Designing an antibody Fv against a DUF1798 domain-containing protein

The target, a DUF1798 domain-containing protein: MDNQTLLEHTQNLRIWIEEAYKQYQKRKAEEEYPSYDFYTDIQPAVVTFDQKMEEWLTAAISFIEQAKPRYLHQEQLEAVKENGKEVVLQSYFGKQHAPRVKNLVESVVYTLNLLIEEIKKRS

The starting Fv: VH: EVQLVQSGAEVKKPGASVKVSCKASGYDLDDYYMHWVRQAPGQGLEWIGYIWAGIRVTTYRRKFQGRVTMTADTSTSTVYMELSSLRSEDTAVYYCAREGDDGNGLGYWGQGTLVTVSS VL: DVQVTQSPSSLSASVGDRVTITCRSSQSNPFNPFYNFLSWYLHKPGKAPQLLIYEASKRASGVPDRFSGSGSGTDFTLTISSLQPEDFATYYCQQDYGTSYTFGQGTKVEIK

The predicted pose of the binder on its target:
């Protein structure tokens, strides 16, 4: 994956997290909320997210091995995978407290923003 | 309830910068995207980008990358859009807009700010 | 960038007419197919745009039921079932997915 493609993937993952958090907030605020079917709604979205996340993670790790940025490490990229999946799950049926979910989102977004800036520096 | 009130009209010379403000009331600025959209004379609507201050996100349309900066001051519930290296083509009415309550779509708009760039 | 094209660019109509405006985007969302949103706006000179339809077919709060939206993927339609005097305006669609928040070029609806 070249640097421009990685940049676009990283931006698209951040947007997926933003939209998932927005969906979580709206669902938590409503007296009525959408009924999600596991096999037609939830599972396909989670499988697709996991696939995009794995493709991104492999490329992002390869990028930082070559670019060697001072403040962005592999463990942060791996945390994006774990925390990002949790945010997506919470957007469908999560019951977590709102500040907890917000903290996951902020952590993911922070790391994705660092990677975006490192890629742009080398473009 | 939701209101977006923008700063007044600006006249600028080419090469200058302009900073337009959008004061939000009736909601918590941390919880929503704030978009900026412009319309040049005789032209359609053009999306510039958005900021979501609560999760520290900005996204700019590619054509504005490097010339636009969006910031927020949550203590005053105000979002700013700064556009640098102004050209005559940047003459437009600039709007801030927030997504509506019902879903994805810009349901709340500021009154618009005319920015005129002339030599 | 995603290209979004409206048709027609302008039309003339009388009060009571049925009006149909189409919007076509160059692609659907290739990264996240579960976020593929299309909105319709009404815009009059000197006023801020007004949201009419969100998520292709849902009417925004306070919008009369003569406005309806349909479509999916890359092809979308706004229908005004019986045009009213206040409906003479420019209409915009907007594709929203990922890094693209692209407006169509607009359709001006004029009195015949």
């Amino acid at each position: 994956m070249d640097n421009q493609t990685l940049l676009e993937h990283t931006q698209n993952l951040r947007i997926w997290i933003e939209e998932a958090y927005k969906q979580y907030q709206k669902r938590k605020a409503e007296e009525e909320y959408p009924s999600y079917d596991f096999y037609t709604d939830i599972q396909p979205a989670v499988v697709t997210f996991d696939q995009k996340m794995e493709e991104w993670l492999t490329a992002a790790i390869s990028f930082i091995e070559q670019a060697k940025p001072r403040y962005l490490h592999q463990e942060q990229l791996e945390a994006v995978k774990e925390n990002g999946k949790e945010v997506v799950l919470q957007s469908y049926f999560g019951k977590q407290h709102a500040p907890r979910v917000k903290n996951l989102v902020e952590s993911v977004v922070y790391t994705l923003n660092l990677l975006i800036e490192e890629i742009k520096k080398r473009s | 309830e939701v209101q977006l009130v923008q700063s007044g009209a600006e006249v600028k010379k080419p090469g200058a910068s302009v900073k337009v403000s959008c004061k939000a009331s009736g909601y918590d600025l941390d919880d929503y995207y704030m978009h900026w959209v412009r319309q040049a004379p005789g032209q359609g609507l053009e999306w510039i980008g958005y900021i979501w201050a609560g999760i520290r996100v900005t996204t700019y349309r590619r054509k504005f990358q490097g010339r636009v900066t969006m910031t927020a001051d949550t203590s005053t519930s105000t979002v700013y859009m700064e556009l640098s290296s102004l050209r005559s083509e940047d003459t437009a009415v600039y709007y801030c807009a927030r997504e509506g309550d019902d879903g994805n779509g810009l349901g709340y708009w500021g009154q618009g700010t005319l920015v005129t760039v002339s030599s | 960038d995603v290209q979004v094209t409206q048709s027609p660019s302008s039309l003339s109509a009388s009060v009571g007419d049925r009006v149909t405006i189409t919007c076509r985007s160059s692609q659907s969302n290739p990264f996240n197919p579960f976020y593929n949103f299309l909105s319709w706006y009404l815009h009059k000179p000197g006023k801020a745009p007004q949201l009419l339809i969100y998520e292709a077919s849902k009417r925004a709060s306070g919008v009369p039921d003569r406005f309806s939206g349909s479509g999916s993927g890359t092809d979308f339609t706004l229908t005004i079932s019986s045009l009213q005097p206040e409906d003479f305006a420019t209409y915009y669609c907007q594709q929203d997915y990922g890094t693209s928040y692209t407006f169509g070029q607009g359709t001006k609806v004029e009195i015949k």

The site was largely helical. The heavy chain gathered around target Glu18, Glu19 and Lys22 and reached Arg14, Tyr21, Val105 and Val109, while the light chain covered the surface around Trp16. Binder residues carry H: or L: for the heavy or light chain, target residues have no prefix, and numbering is sequential along each chain. All structures and outcomes here were predicted by a model, and none was measured by experiment.

1. The first variant put isoleucine in place of H:Glu99 in CDR-H3 and tyrosine in place of L:Phe31 in CDR-L1. The glutamate had formed a salt bridge with Lys22, and the phenylalanine had nestled among His9, Asn12, Leu13, Trp16 and Lys52. Predicted affinity fell sharply from that of the starting design, and no reliable pose emerged. Losing the charge pair or burying a hydroxyl could each have been costly.

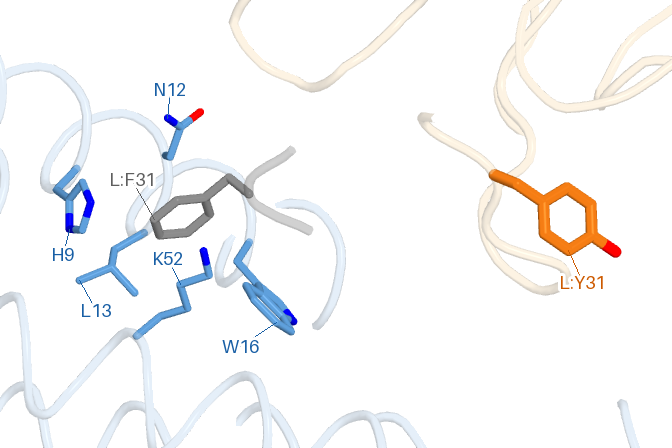
Tyrosine (orange) in place of L:Phe31 (gray), with target His9, Asn12, Leu13, Trp16 and Lys52 in blue. These views use one predicted model apiece and draw its polar contacts as dashes; the text goes by what most predictions agree on, which may be fewer bonds.

2. Serine went in place of H:Gly105, a CDR-H3 residue with no lasting target contact. This change alone was predicted to impair binding severely, leaving the Fv's placement uncertain. The contacts did not explain the loss, though the loop may have needed glycine's small size or backbone freedom.

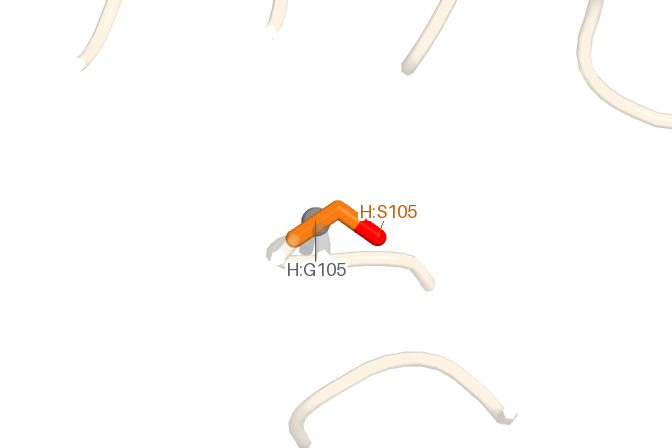
Serine in place of H:Gly105, with no target residue near enough to draw.

3. CDR-H3 received serine in place of H:Gly100, which had no steady partner, and aspartate in place of H:Asn104, which had hydrogen-bonded to Lys22. Predicted affinity dropped steeply, and new contacts could not be assigned. Aspartate might suit a lysine, but nearby Glu19 may have repelled it.

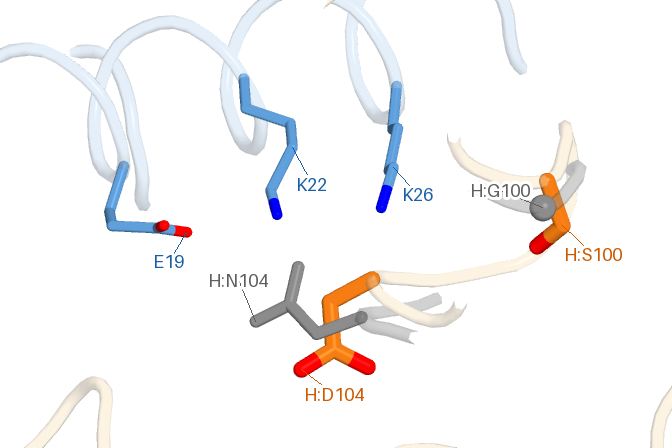
Aspartate in place of H:Asn104 and serine in place of H:Gly100, with Glu19, Lys22 and Lys26.

4. This variant combined serine in place of H:Asp30 in CDR-H1 with alanine in place of L:Tyr35 in CDR-L1. The aspartate had only grazed Lys102, whereas the tyrosine had rested against Trp16 and Glu19. The pair was predicted to impair binding greatly. No dependable pose resulted, but lost aromatic packing seemed a plausible cause.

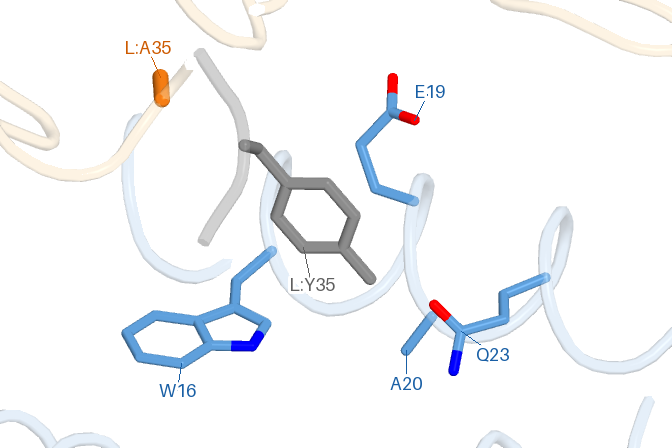
Alanine in place of L:Tyr35, with Trp16, Glu19, Ala20 and Gln23.

5. In CDR-H2, threonine went in place of H:Tyr50 and glutamate in place of H:Ile55. The tyrosine had hydrogen-bonded to Glu18, and the isoleucine had lain against Tyr21 and Val105. A large fall in predicted affinity followed, without a convincing complex. Threonine was probably too short to reach Glu18, and glutamate may have brought charge into a hydrophobic contact.

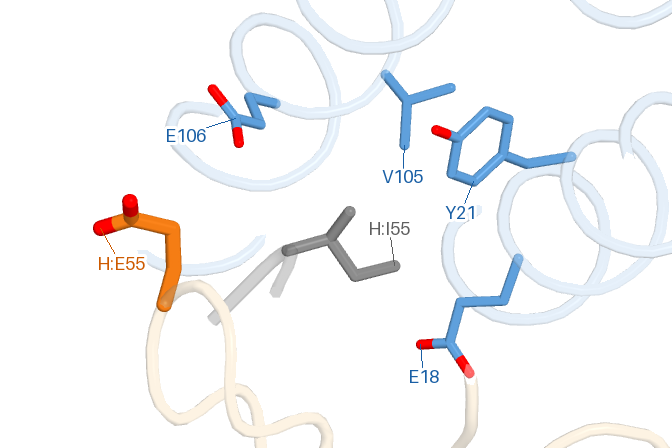
Glutamate in place of H:Ile55, with Glu18, Tyr21, Val105 and Glu106.

6. Next came aspartate in place of H:Gly103, which had brushed Lys26 from CDR-H3, and phenylalanine in place of L:Tyr35, the neighbour of Trp16 and Glu19. Predicted affinity fell far below that of the running best, and the pose was unresolved. Since the ring remained, the missing hydroxyl or the replaced glycine could have been responsible.

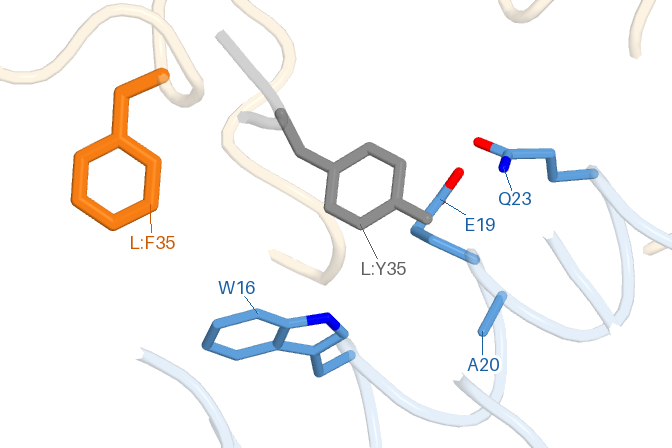
Phenylalanine in place of L:Tyr35, with Trp16, Glu19, Ala20 and Gln23.

7. Asparagine was introduced in place of both H:Gly54 and H:Thr58 in CDR-H2. The glycine had lightly touched Lys102 and Glu106, and the threonine had made a backbone hydrogen bond to Arg14. These changes were predicted to impair binding badly, and gave no trustworthy pose. Backbone bonds can survive substitution, so altered loop shape was one possible explanation.

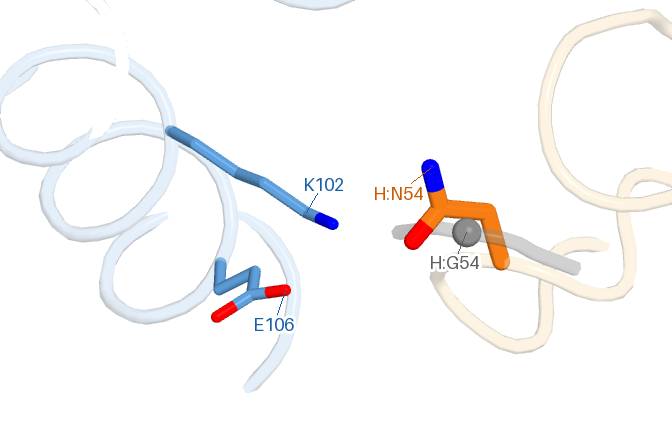
Asparagine in place of H:Gly54, with Lys102 and Glu106.

8. Tyrosine in place of H:Thr59 in CDR-H2 accompanied tryptophan in place of L:Asn32 in CDR-L1. The threonine had hydrogen-bonded to Arg14, and the asparagine had leaned on Trp16. Predicted affinity fell heavily, and the Fv could not be placed with confidence. Either bulky ring might have crowded the interface, or the bond to Arg14 might have been lost.

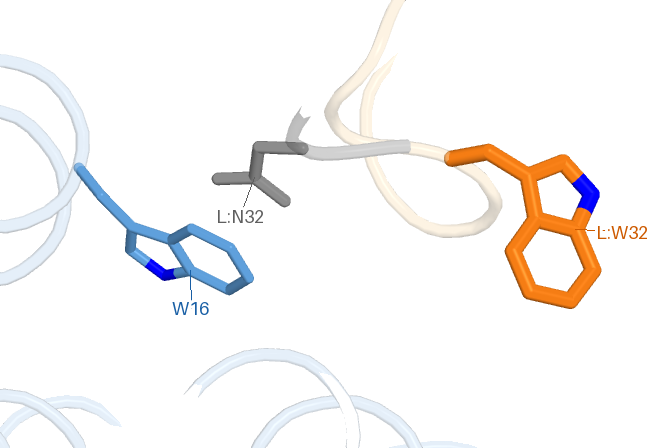
Tryptophan in place of L:Asn32, with Trp16.

9. Tyrosine went in place of L:Phe37, a CDR-L1 residue in marginal contact with Glu19. Predicted affinity rose, and this variant replaced the starting design as the running best. The tyrosine also only skimmed Glu19, so the contacts did not explain the gain. Its hydroxyl may have suited the polar surroundings.

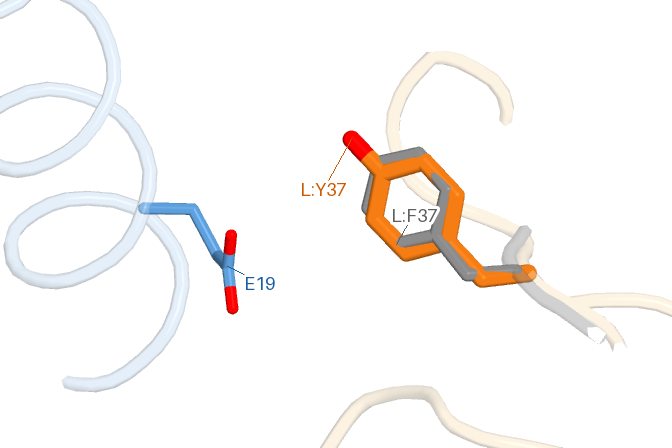
Tyrosine in place of L:Phe37, with Glu19.

10. The new running best received isoleucine in place of L:Phe31 and serine in place of L:Thr99 in CDR-L3. The phenylalanine had covered the patch around Leu13 and Trp16, and the threonine had met Ile15. The combination was predicted to impair binding strongly, with no settled pose. Both changes trimmed nonpolar surface, which probably loosened the packing.

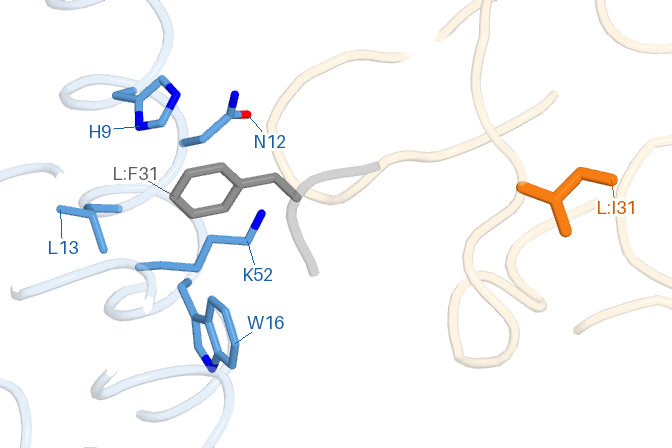
Isoleucine in place of L:Phe31, with His9, Asn12, Leu13, Trp16 and Lys52.

11. CDR-L1 took histidine in place of L:Phe34, which had sat against Pro44, Ala45 and Thr48, and leucine in place of L:Tyr35, which had contacted Trp16 and Glu19. Predicted affinity fell a long way, and the binding geometry was uncertain. Histidine may have been too polar, or leucine a poor substitute for a flat ring. Every replacement of L:Tyr35 had fared badly, though always alongside another change.

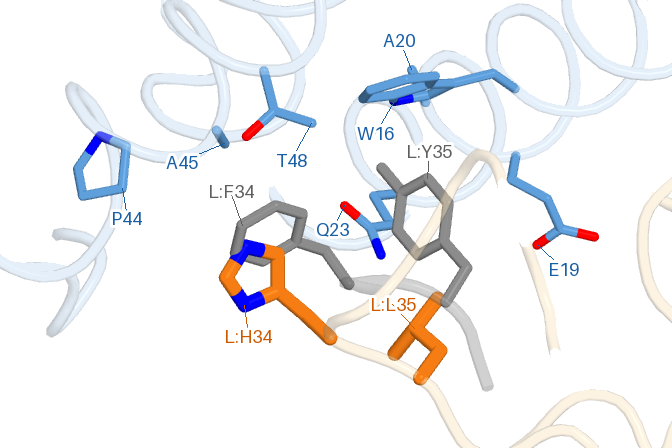
Histidine in place of L:Phe34 and leucine in place of L:Tyr35, with Trp16, Glu19, Pro44, Ala45 and Thr48.

12. Arginine went in place of both H:Tyr33 in CDR-H1 and L:Asn32. The tyrosine had hydrogen-bonded to Glu18 and packed against it and Lys22, while the asparagine had touched Trp16. Predicted affinity rose sharply, making this the running best. H:Arg33 formed salt bridges with Glu18 and Glu19, and L:Arg32 made no steady contact. H:Gly103 gained a backbone hydrogen bond to Lys22, while H:Trp52 lost contact with Gln25 and L:Phe34 with Thr48. Pairing with the glutamates probably outweighed these losses and the like charge of nearby Lys22, although neither change was tested alone.

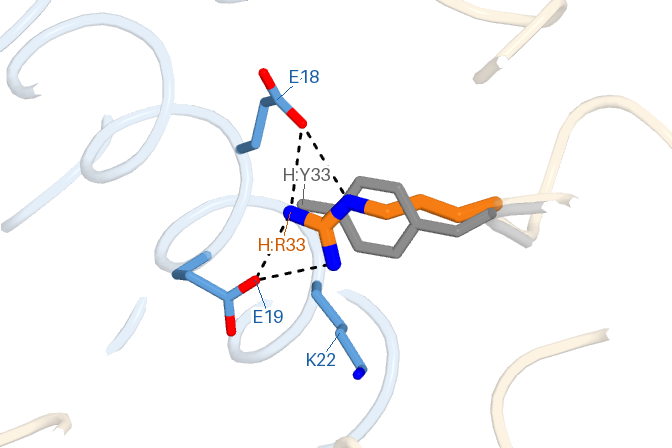
Arginine in place of H:Tyr33, with Glu18, Glu19 and Lys22.

13. Serine in place of H:Gly100, which still lacked a steady partner, was now tried by itself. Predicted affinity stayed about level, and the running best was retained. The serine just reached Lys22. This tolerance pointed toward H:Asp104 as the trouble in variant 3, although the surrounding design had since changed.

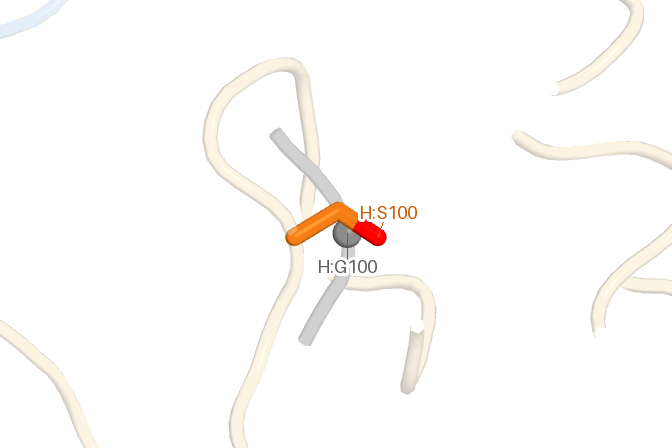
Serine in place of H:Gly100, with no target residue near enough to draw.

14. Serine went in place of H:Asp101 in CDR-H3, and asparagine returned in place of L:Arg32. Neither outgoing residue had consistently touched the target. The pair was predicted to improve binding and was carried forward. H:Ser101 grazed Lys22 and Lys26, L:Asn32 again rested on Trp16, and L:Phe34 regained Thr48. H:Gly100 also gained a backbone hydrogen bond to Lys22, and H:Asp102 settled against Lys26. A better seated CDR-H3, restored light-chain packing, or both could have supplied the gain.

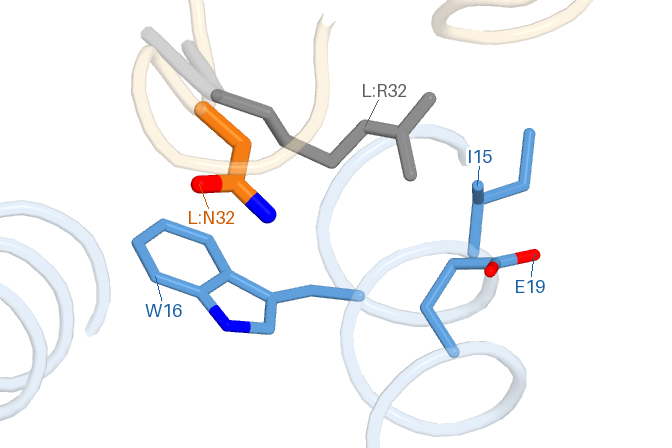
Asparagine in place of L:Arg32, with Ile15, Trp16 and Glu19.

15. Isoleucine in place of H:Arg56 in CDR-H2 came with methionine in place of L:Asn32. The arginine had formed a salt bridge with Glu106, and the asparagine had contacted Trp16. Predicted affinity was essentially unchanged, so the running best stood. H:Ile56 made a backbone hydrogen bond to Asn113, L:Met32 lay against Trp16 and Glu19, and H:Asn104 lost its hydrogen bond to Lys22. Gains and losses may have cancelled.

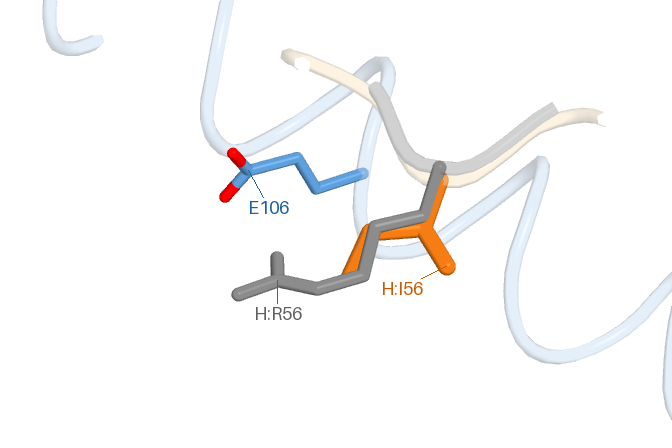
Isoleucine in place of H:Arg56, with Glu106.

The best design overall was variant 14: VH: EVQLVQSGAEVKKPGASVKVSCKASGYDLDDYRMHWVRQAPGQGLEWIGYIWAGIRVTTYRRKFQGRVTMTADTSTSTVYMELSSLRSEDTAVYYCAREGSDGNGLGYWGQGTLVTVSS VL: DVQVTQSPSSLSASVGDRVTITCRSSQSNPFNPFYNYLSWYLHKPGKAPQLLIYEASKRASGVPDRFSGSGSGTDFTLTISSLQPEDFATYYCQQDYGTSYTFGQGTKVEIK

It carried tyrosine in place of L:Phe37, arginine in place of H:Tyr33 and serine in place of H:Asp101. Its predicted affinity was far above the starting design's, and its interface was modelled with confidence.

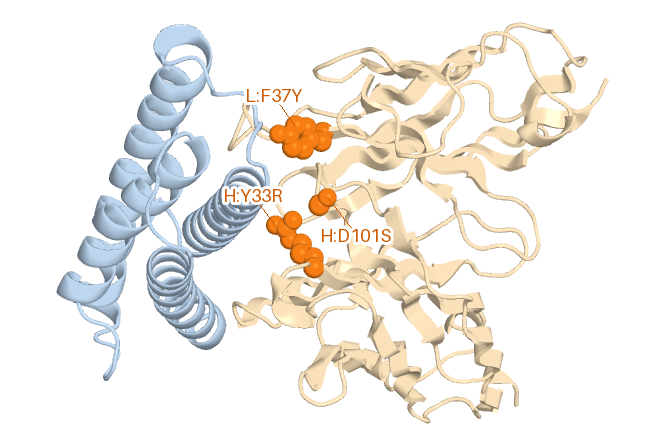
The final complex, with the target pale blue, the binder pale orange and side chains that differ from the start as orange spheres.

Taken together, the predictions favored matching the target's charged cluster: arginine at H:33 for Glu18 and Glu19, glutamate at H:99 for Lys22, and aspartate at H:102 for Lys26. Hydrogen bonds from H:Tyr50, H:Asn104 and the CDR-H3 backbone supported this core, while H:Thr58 and H:Thr59 held Arg14. Around it, the favored design kept aromatic or hydrophobic side chains, with H:Trp52 and H:Ile55 at Tyr21, H:Val57 at Val109, L:Phe31 at Trp16, L:Phe34 at Pro44 and L:Tyr35 at Glu19. Single changes supported tyrosine over phenylalanine at L:37 and glycine over serine at H:105. Paired changes argued, less conclusively, against replacing the aromatics at L:31, L:34 and L:35, adding acids at H:55, H:103 or H:104, and enlarging H:Gly54 or H:Thr59.